# Fitting a minibinder to the loops of Vps29

How does a small protein hold on to a surface made mostly of loops, where oily side chains lie among charges and exposed backbone? It has to cover the nonpolar patches while leaving the polar groups with partners. That is the problem at this site on vacuolar protein sorting-associated protein 29 (Vps29) from Trichomonas vaginalis.

Target sequence: MLVLIIGDMFIPYKAHEISQVFREKLGPNKIHQILCTGNVCVKEELDYLRTICNEIVVVRGELDDEGVSNIDQTVLTIGGFRVGLVSSVGILPPRDPAAYALKQRELDVDILIHGGTHKASAYVYDNHFYLDPGTATGAFTPLSPKPTPTFILLNVQGTTAVAYIYTLNEDGTIGVTKERFTKDE

The starting binder has 71 residues and presents a helix and three strands: DAERRLERALERKLDAARRQFGELESVEPRRGAYPHDDFDAIDLVVHVRVRRLDGTEFELELSAARRRRRR

Predicted starting complex, target first:
């Protein structure tokens, strides 16, 4: 099962579009579900995401227009995992691993997906998996004024998940890193 | 219109802070340009002081920014 984790697009308020290189990777009929951390920000871009996959969950970011999403967080079951999806504005202070661990405990999830940092990451801590897709457009934030564009593809098979972080390098090539998580019984 | 979007963004960040920490002790809004070489941004900034249950305190800076169009 292939899940796209994406967010902090900020179109059109901080960026014009997702790059063509990324759009070519995200063609239709490849992705089984989209989990979006918010900051889409307009309905037209939400409609674009629906062309990739109709099974989509979006949590509301700070600059999202009305009608994009009305939820700040949610819990899903994906394969053998409980998955928390939390808005880019939902966990404070940003970039604080202790804050993310507290949110994981609050939601009682195996995998916690959050945004707001504009720097993609995937790591295992205390037998839980933490995912941040960064910004799909390289949109600036005060804490990260020149971020690189990123998204995550999560491959879920039973109780094993592999997160692939896709980065758009300055030369137009795509870099890929990965992190594996297997849930203990 | 742009300014209203920034104010809404800041209010959403304040709401998230209130949900996570409860009542906020100090809120000091300011408005200013963010000093970045690569882009112009307009920012609304709020500093909040948070008191934890164990009596310790820390500050958060909550901000909302946008890019101005370059010429």
């Amino acid at each position: 099962m292939l899940v796209l984790i994406i967010g902090d697009m900020f179109i059109p308020y901080k960026a014009h579009e997702i790059s063509q290189v990324f759009r070519e990777k995200l063609g239709p009929n490849k992705i089984h579900q989209i989990l979006c951390t918010g900051n889409v920000c307009v309905k037209e871009e939400l409609d674009y995401l629906r062309t990739i996959c109709n099974e989509i969950v979006v949590v509301r970011g700070e600059l999202d227009d009305e009608g994009v999403s009305n939820i700040d967080q949610t819990v899903l079951t994906i394969g053998g995992f409980r998955v928390g999806l939390v808005s880019s504005v939902g966990i404070l202070p940003p970039r604080d691993p202790a804050a993310y661990a507290l949110k994981q405990r609050e939601l009682d999830v195996d995998i916690l997906i959050h945004g707001g940092t504009h720097k993609a990451s995937a790591y295992v801590y205390d037998n839980h998996f933490y995912l941040d897709p960064g910004t799909a457009t390289g949109a600036f934030t005060p804490l990260s004024p020149k971020p690189t564009p990123t998204f995550i593809l999560l491959n879920v098979q039973g109780t094993t998940a592999v997160a692939y972080i896709y980065t758009l390098n300055e030369d137009g090539t795509i870099g890929v890193t990965k992190e594996r998580f297997t849930k203990d019984e | 219109d742009a300014e209203r979007r920034l104010e809404r963004a800041l209010e959403r960040k304040l709401d998230a802070a209130r949900r996570q920490f409860g009542e906020l002790e100090s809120v000091e809004p300011r408005r200013g340009a963010y000093p970045h070489d690569d882009f112009d941004a307009i920012d609304l900034v709020v500093h909040v002081r948070v008191r934890r249950l164990d009596g310790t305190e820390f500050e958060l800076e909550l901000s909302a920014a946008r890019r101005r169009r370059r010429r």

All structures and outcomes here are computer predictions, untested by experiment. Each step makes one or two mutations in the parent, meaning the best design so far, and is judged against it.

## The helix beside the target's Leu92

What happens when the binder's arginine 19 goes to tyrosine and glutamine 20 to tryptophan? Arg19 forms a salt bridge with the target's Asp72, while Gln20 lies against the target's Leu92 and hydrogen-bonds to its backbone. Predicted affinity falls sharply, and the binder has no reliable placement. Lost polar contacts or added bulk could be responsible, but the two mutations cannot be judged separately.

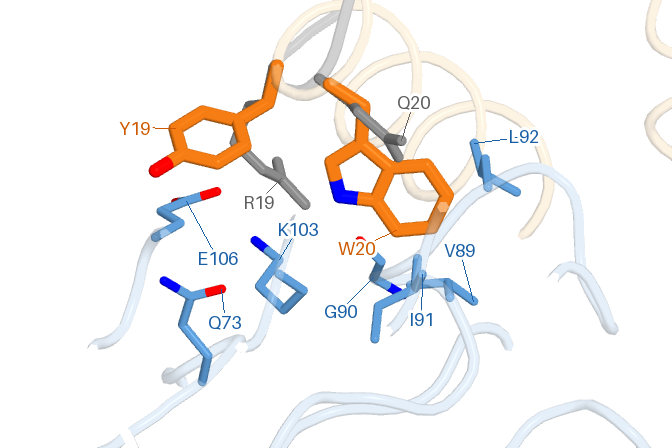
Arginine 19 to tyrosine and glutamine 20 to tryptophan, overlaid on the parent's pose near the target's Val89 to Leu92, with old side chains gray, new ones orange and target residues blue. Throughout, dashed lines are the polar contacts of just the one model drawn; a bond that most other predictions lack is treated as absent in the text.

How does glutamine 20 to glutamate fare alone, at that same contact with the target's Leu92? It scores far below the parent, again with no dependable pose. Glutamate has nearly the same shape but is charged and cannot donate a hydrogen bond, so the backbone contact may need a neutral amide.

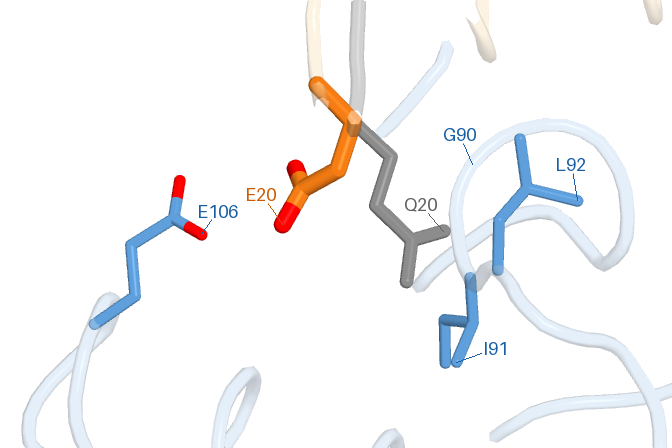
Glutamine 20 to glutamate, with the target's Gly90, Ile91, Leu92 and Glu106.

## The strands and loop facing the target's Tyr13 and Phe140

What comes of changing phenylalanine 39 to leucine and alanine 64 to isoleucine? Neither original residue, one in a binder loop and one on strand 3, touches the target steadily. Predicted affinity rises, and this design becomes the parent.

Leu39 only grazes the target's His16, whereas Ile64 settles against its Tyr13 and Leu63. The target's Tyr13 also gains hydrogen bonds from the binder's Arg5 and Ala65 backbone. Arg5 adds a salt bridge to the target's Asp65, while the binder's Asp38 loses one to Lys146. Better nonpolar packing is a plausible cause, though neither mutation is tested alone.

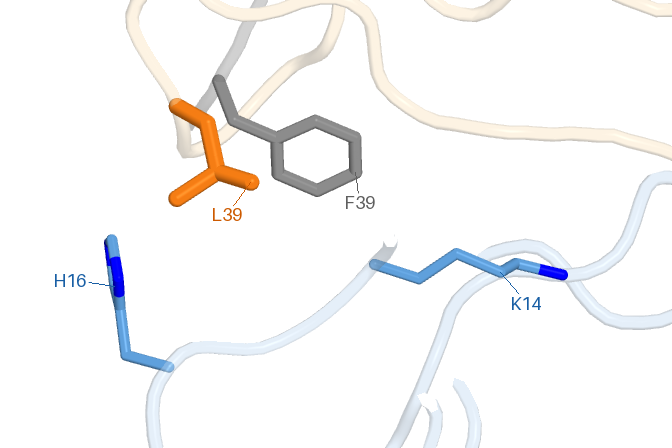
Phenylalanine 39 to leucine near the target's Lys14 and His16, with the old binder overlaid on the new pose.

What does histidine 36 to tyrosine do on strand 1, where the histidine has no steady target contact? It is predicted to weaken binding greatly. Tyr36 reaches the target's Phe140 and Pro145, but the binder's Asp43 leaves Phe140, and Arg5 loses its polar links to the target's Tyr13 and Asp65. The larger ring may shift the binder at the expense of existing contacts.

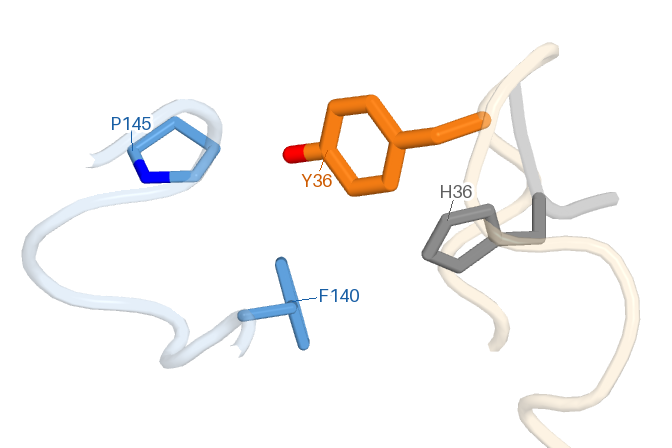
Histidine 36 to tyrosine, with the target's Phe140 and Pro145.

## The helix and strand 3 across the site

What follows from phenylalanine 21 to valine, where the helix rests a ring on the target's Leu92? Predicted affinity is much lower. Val21 makes no lasting contact, the binder's Phe58 comes off the target's Pro93, and Arg5 loses both polar links. Valine is probably too short to fill the ring's place.

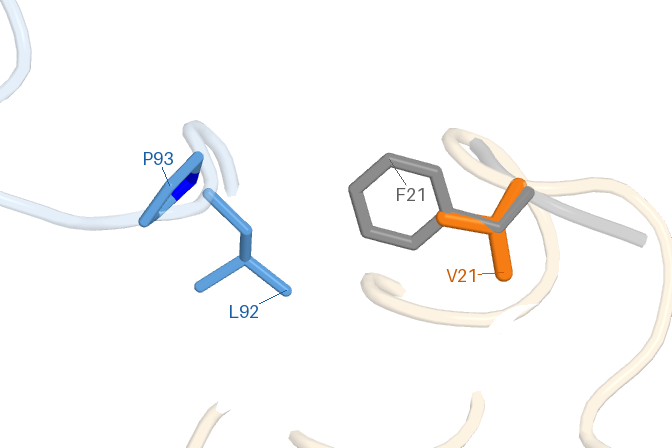
Phenylalanine 21 to valine, with the target's Leu92 and Pro93.

How does the design respond to isoleucine 64 to glycine, at the contact with the target's Tyr13 and Leu63? It scores below the parent. Gly64 just brushes the target's Lys14 and Leu63, and the binder's Arg5 and Arg67 lose polar contacts. Removing the side chain likely leaves a gap and loosens the strand.

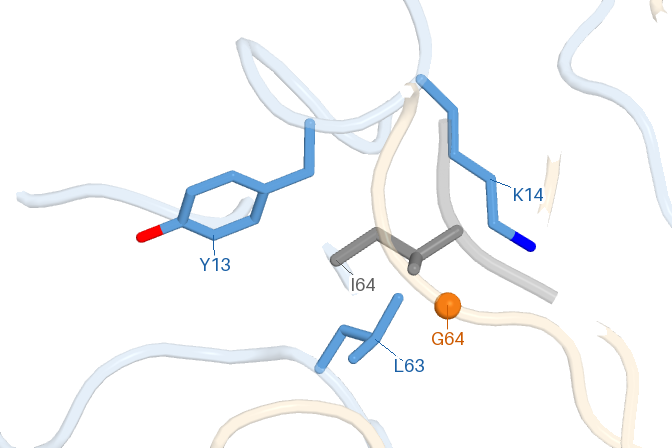
Isoleucine 64 to glycine, with the target's Tyr13, Lys14 and Leu63.

What is the effect of arginine 5 to histidine? This helix arginine leans on the target's Tyr13, hydrogen-bonds to it and pairs with the target's Asp65. Predicted affinity drops steeply. His5 still lies against Tyr13 but makes neither polar link, presumably because it is shorter and mostly uncharged.

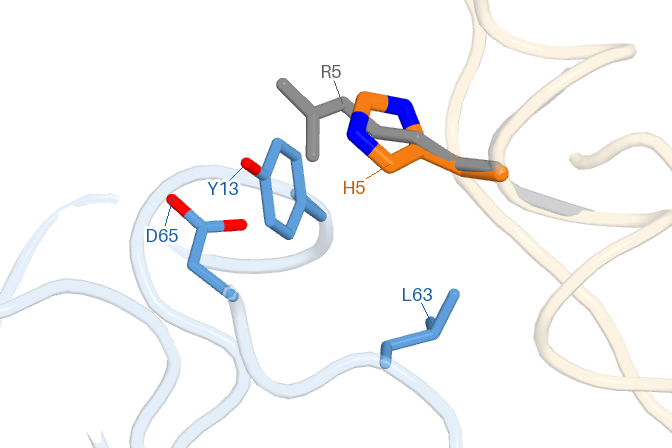
Arginine 5 to histidine, with the target's Tyr13, Leu63 and Asp65.

What if strand 3 takes both glutamate 61 to aspartate and arginine 67 to proline? Glu61 lies against the target's Pro142 and Leu143, and Arg67 hydrogen-bonds to its His16. The pair is predicted to weaken binding.

Asp61 keeps only the Pro142 contact. Pro67 nestles against the target's Lys14, Ala15 and His16, with a backbone hydrogen bond to His16, but the binder's Arg5 loses its polar links. The losses seem to outweigh the gains, and either mutation could be the cause.

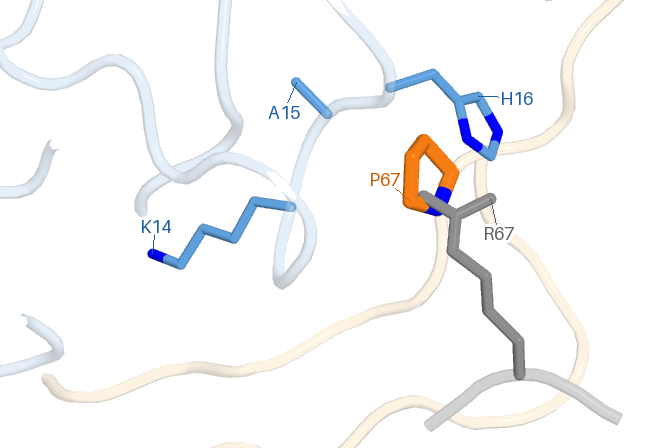
Arginine 67 to proline near the target's Lys14, Ala15 and His16, with the old binder overlaid on the new pose.

How does glutamine 20 to glutamate behave in the present parent, which carries Leu39 and Ile64? Gln20 still touches the target's Leu92 and bonds to its backbone. The variant scores far below the parent and has no trustworthy pose. The repeat supports the idea that a negative charge suits this spot poorly.

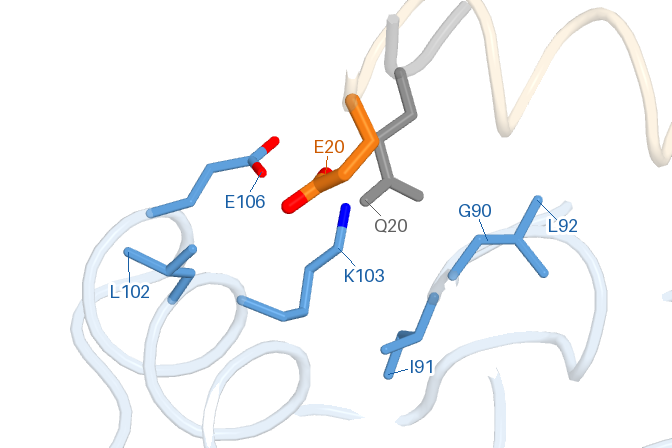
Glutamine 20 to glutamate, with the target's Gly90 to Leu92, Leu102, Lys103 and Glu106.

What about isoleucine 64 to phenylalanine, again where the binder meets the target's Tyr13 and Leu63? Predicted affinity falls a long way. Phe64 keeps Leu63 but loses Tyr13, and the binder's Arg5 gives up its polar links. Taken with glycine, this suggests a space that fits a medium, branched side chain.

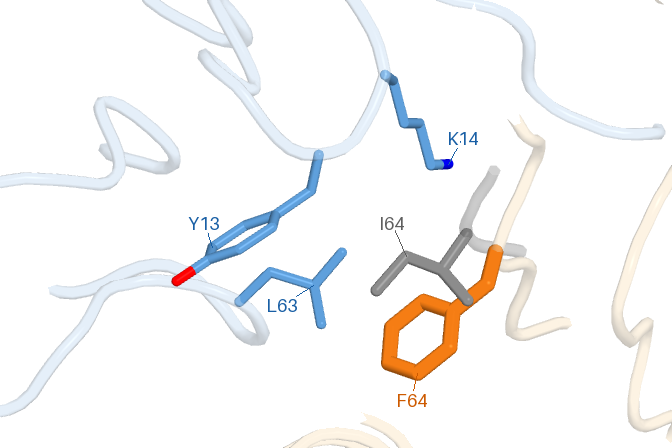
Isoleucine 64 to phenylalanine, with the target's Tyr13, Lys14 and Leu63.

What does arginine 5 to glutamate do at the contact with the target's Tyr13 and Asp65? It is predicted to weaken binding severely, and no reliable complex emerges. Glutamate would face Asp65 with a like charge. Both this and the histidine result point to a need for a long, positive side chain.

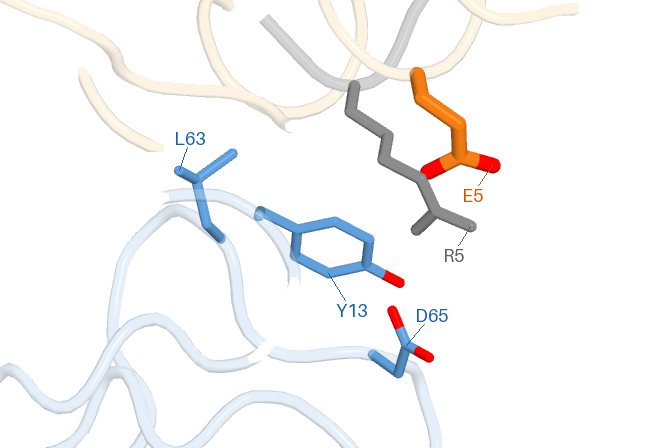
Arginine 5 to glutamate, overlaid on the parent's pose with the target's Tyr13, Leu63 and Asp65.

How does phenylalanine 21 to leucine compare, at the ring that rests on the target's Leu92? Predicted affinity is far lower. Leu21 still touches Leu92, and the binder's Arg67 loses its hydrogen bond to the target's His16. These contacts do not explain so large a fall, though the ring may also support the binder's own fold.

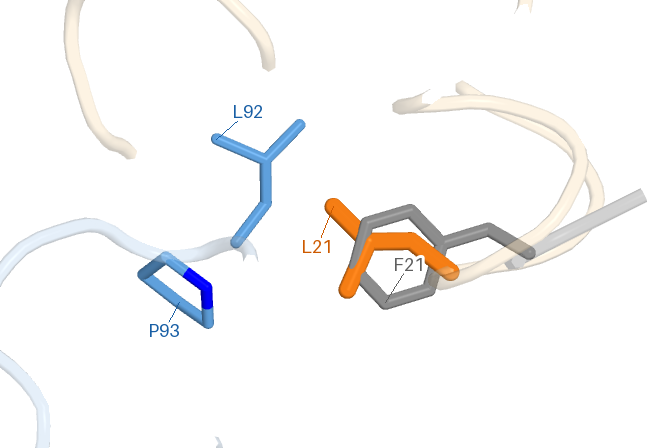
Phenylalanine 21 to leucine, with the target's Leu92 and Pro93.

What results from phenylalanine 21 to glutamine together with serine 63 to alanine? Phe21 covers the target's Leu92, while Ser63 on strand 3 hydrogen-bonds to the target's Lys14 and touches its Phe140 and Pro142. The design scores far below the parent, with its placement uncertain. Losing the ring could be enough, given valine and leucine, so the serine's importance remains unknown.

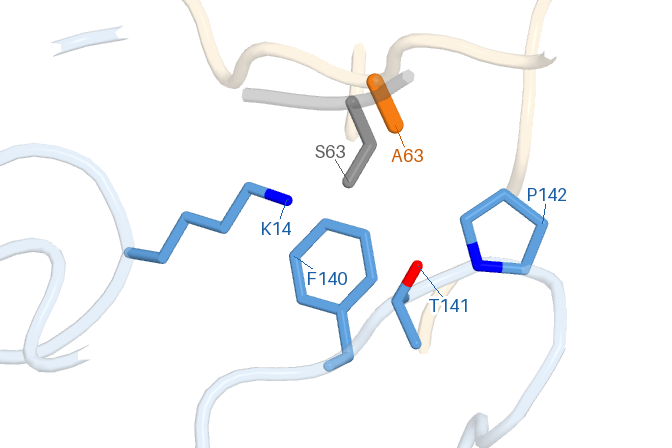
Serine 63 to alanine, with the target's Lys14, Phe140, Thr141 and Pro142.

What happens with phenylalanine 58 to tyrosine, on a strand 3 ring that sits against the target's Leu92 and Pro93? Predicted affinity falls markedly. Tyr58 keeps only Pro93. Across the site, the binder's Ile64 leaves the target's Tyr13 and Arg5 loses its polar links. The added hydroxyl may fit this nonpolar patch badly and displace the binder.

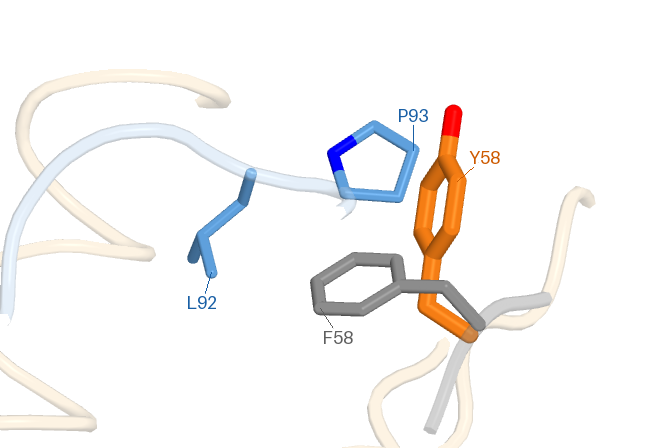
Phenylalanine 58 to tyrosine, with the target's Leu92 and Pro93.

## Strand 2 and the target's Phe140 to Pro142

What does histidine 47 to phenylalanine bring, where the histidine only skims the target's Pro142? It scores above the parent and replaces it. Phe47 lies against Pro142, and a nonpolar ring probably suits the proline's hydrocarbon face better.

Elsewhere, the binder's Ala16 meets the target's Val89, and Arg67 trades its bond to the target's His16 for one to the Pro12 backbone. The binder's Gln20 stops packing against the target's Leu92 but keeps the backbone hydrogen bond.

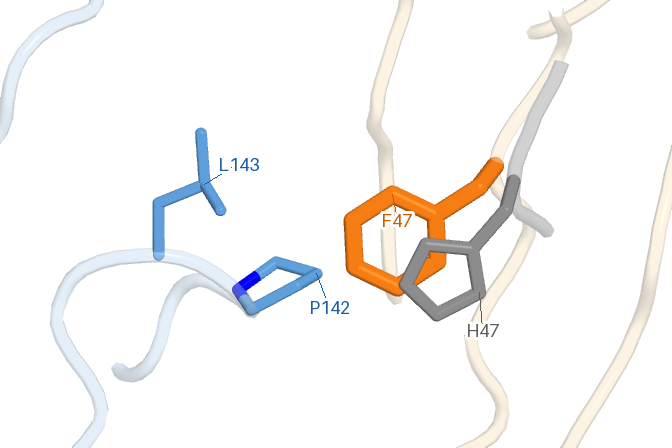
Histidine 47 to phenylalanine, with the target's Pro142 and Leu143.

And what of aspartate 43 to valine, where a binder carboxylate lies against the target's Phe140? The mutation is predicted to strengthen binding and is kept. Val43 holds the same contact, and the binder's Leu39 and Ala65 join it on Phe140 as Val45 leaves. The binder's Leu62 also reaches the target's Glu62. Valine likely helps because it costs less to bury than a charge and sits well in a strand.

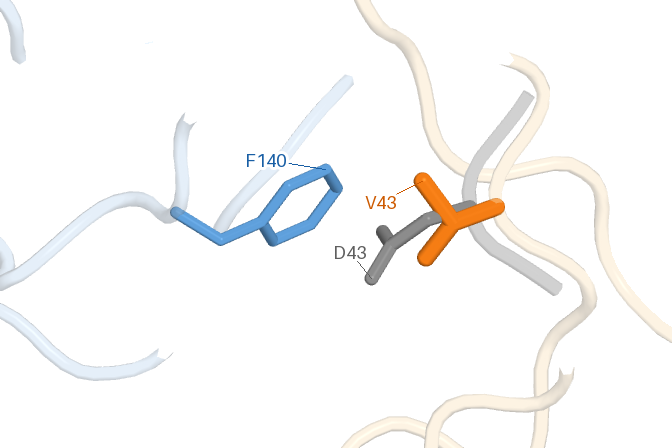
Aspartate 43 to valine, with the target's Phe140.

## The resulting complex

The best design carries phenylalanine 39 to leucine, aspartate 43 to valine, histidine 47 to phenylalanine and alanine 64 to isoleucine. It scores far above the starting binder, and its interface is predicted with confidence.

Final sequence: DAERRLERALERKLDAARRQFGELESVEPRRGAYPHDDLDAIVLVVFVRVRRLDGTEFELELSIARRRRRR

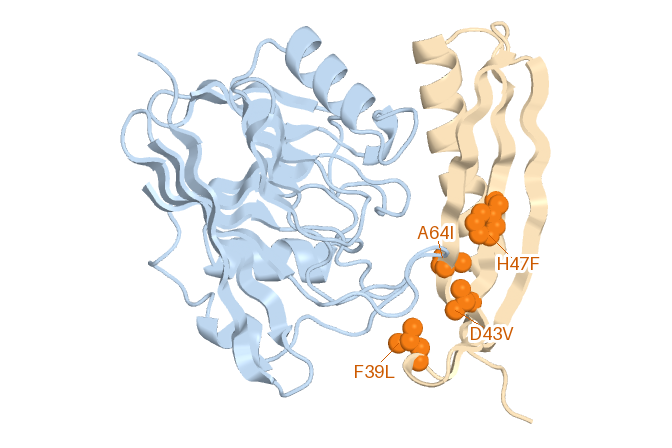
The whole final complex, with the target pale blue, the binder pale orange and side chains that differ from the start as orange spheres.

## What this target wants from a binder

The predictions favor polar anchors on the helix: arginine at binder position 5 for the target's Tyr13 and Asp65, and glutamine at 20 for the target's Leu92 backbone. The binder's Arg12 also bonds to the backbone of the target's Gly61, Glu62 and Asp64, although no step varies it.

Around these anchors, they favor closely fitted nonpolar side chains. Phenylalanines at binder positions 21 and 58 cover the target's Leu92 to Pro94, and isoleucine at 64 fits its Tyr13 and Leu63. On strand 2, valine at 43 and phenylalanine at 47 suit the target's Phe140 and Pro142.

They argue against glutamate at binder position 5 or 20, histidine at 5, smaller side chains at 21, glycine or phenylalanine at 64, and tyrosine at 36 or 58. New contacts do not guarantee higher predicted affinity, and many of the lower-scoring designs lose Arg5's polar links even when the mutation lies elsewhere.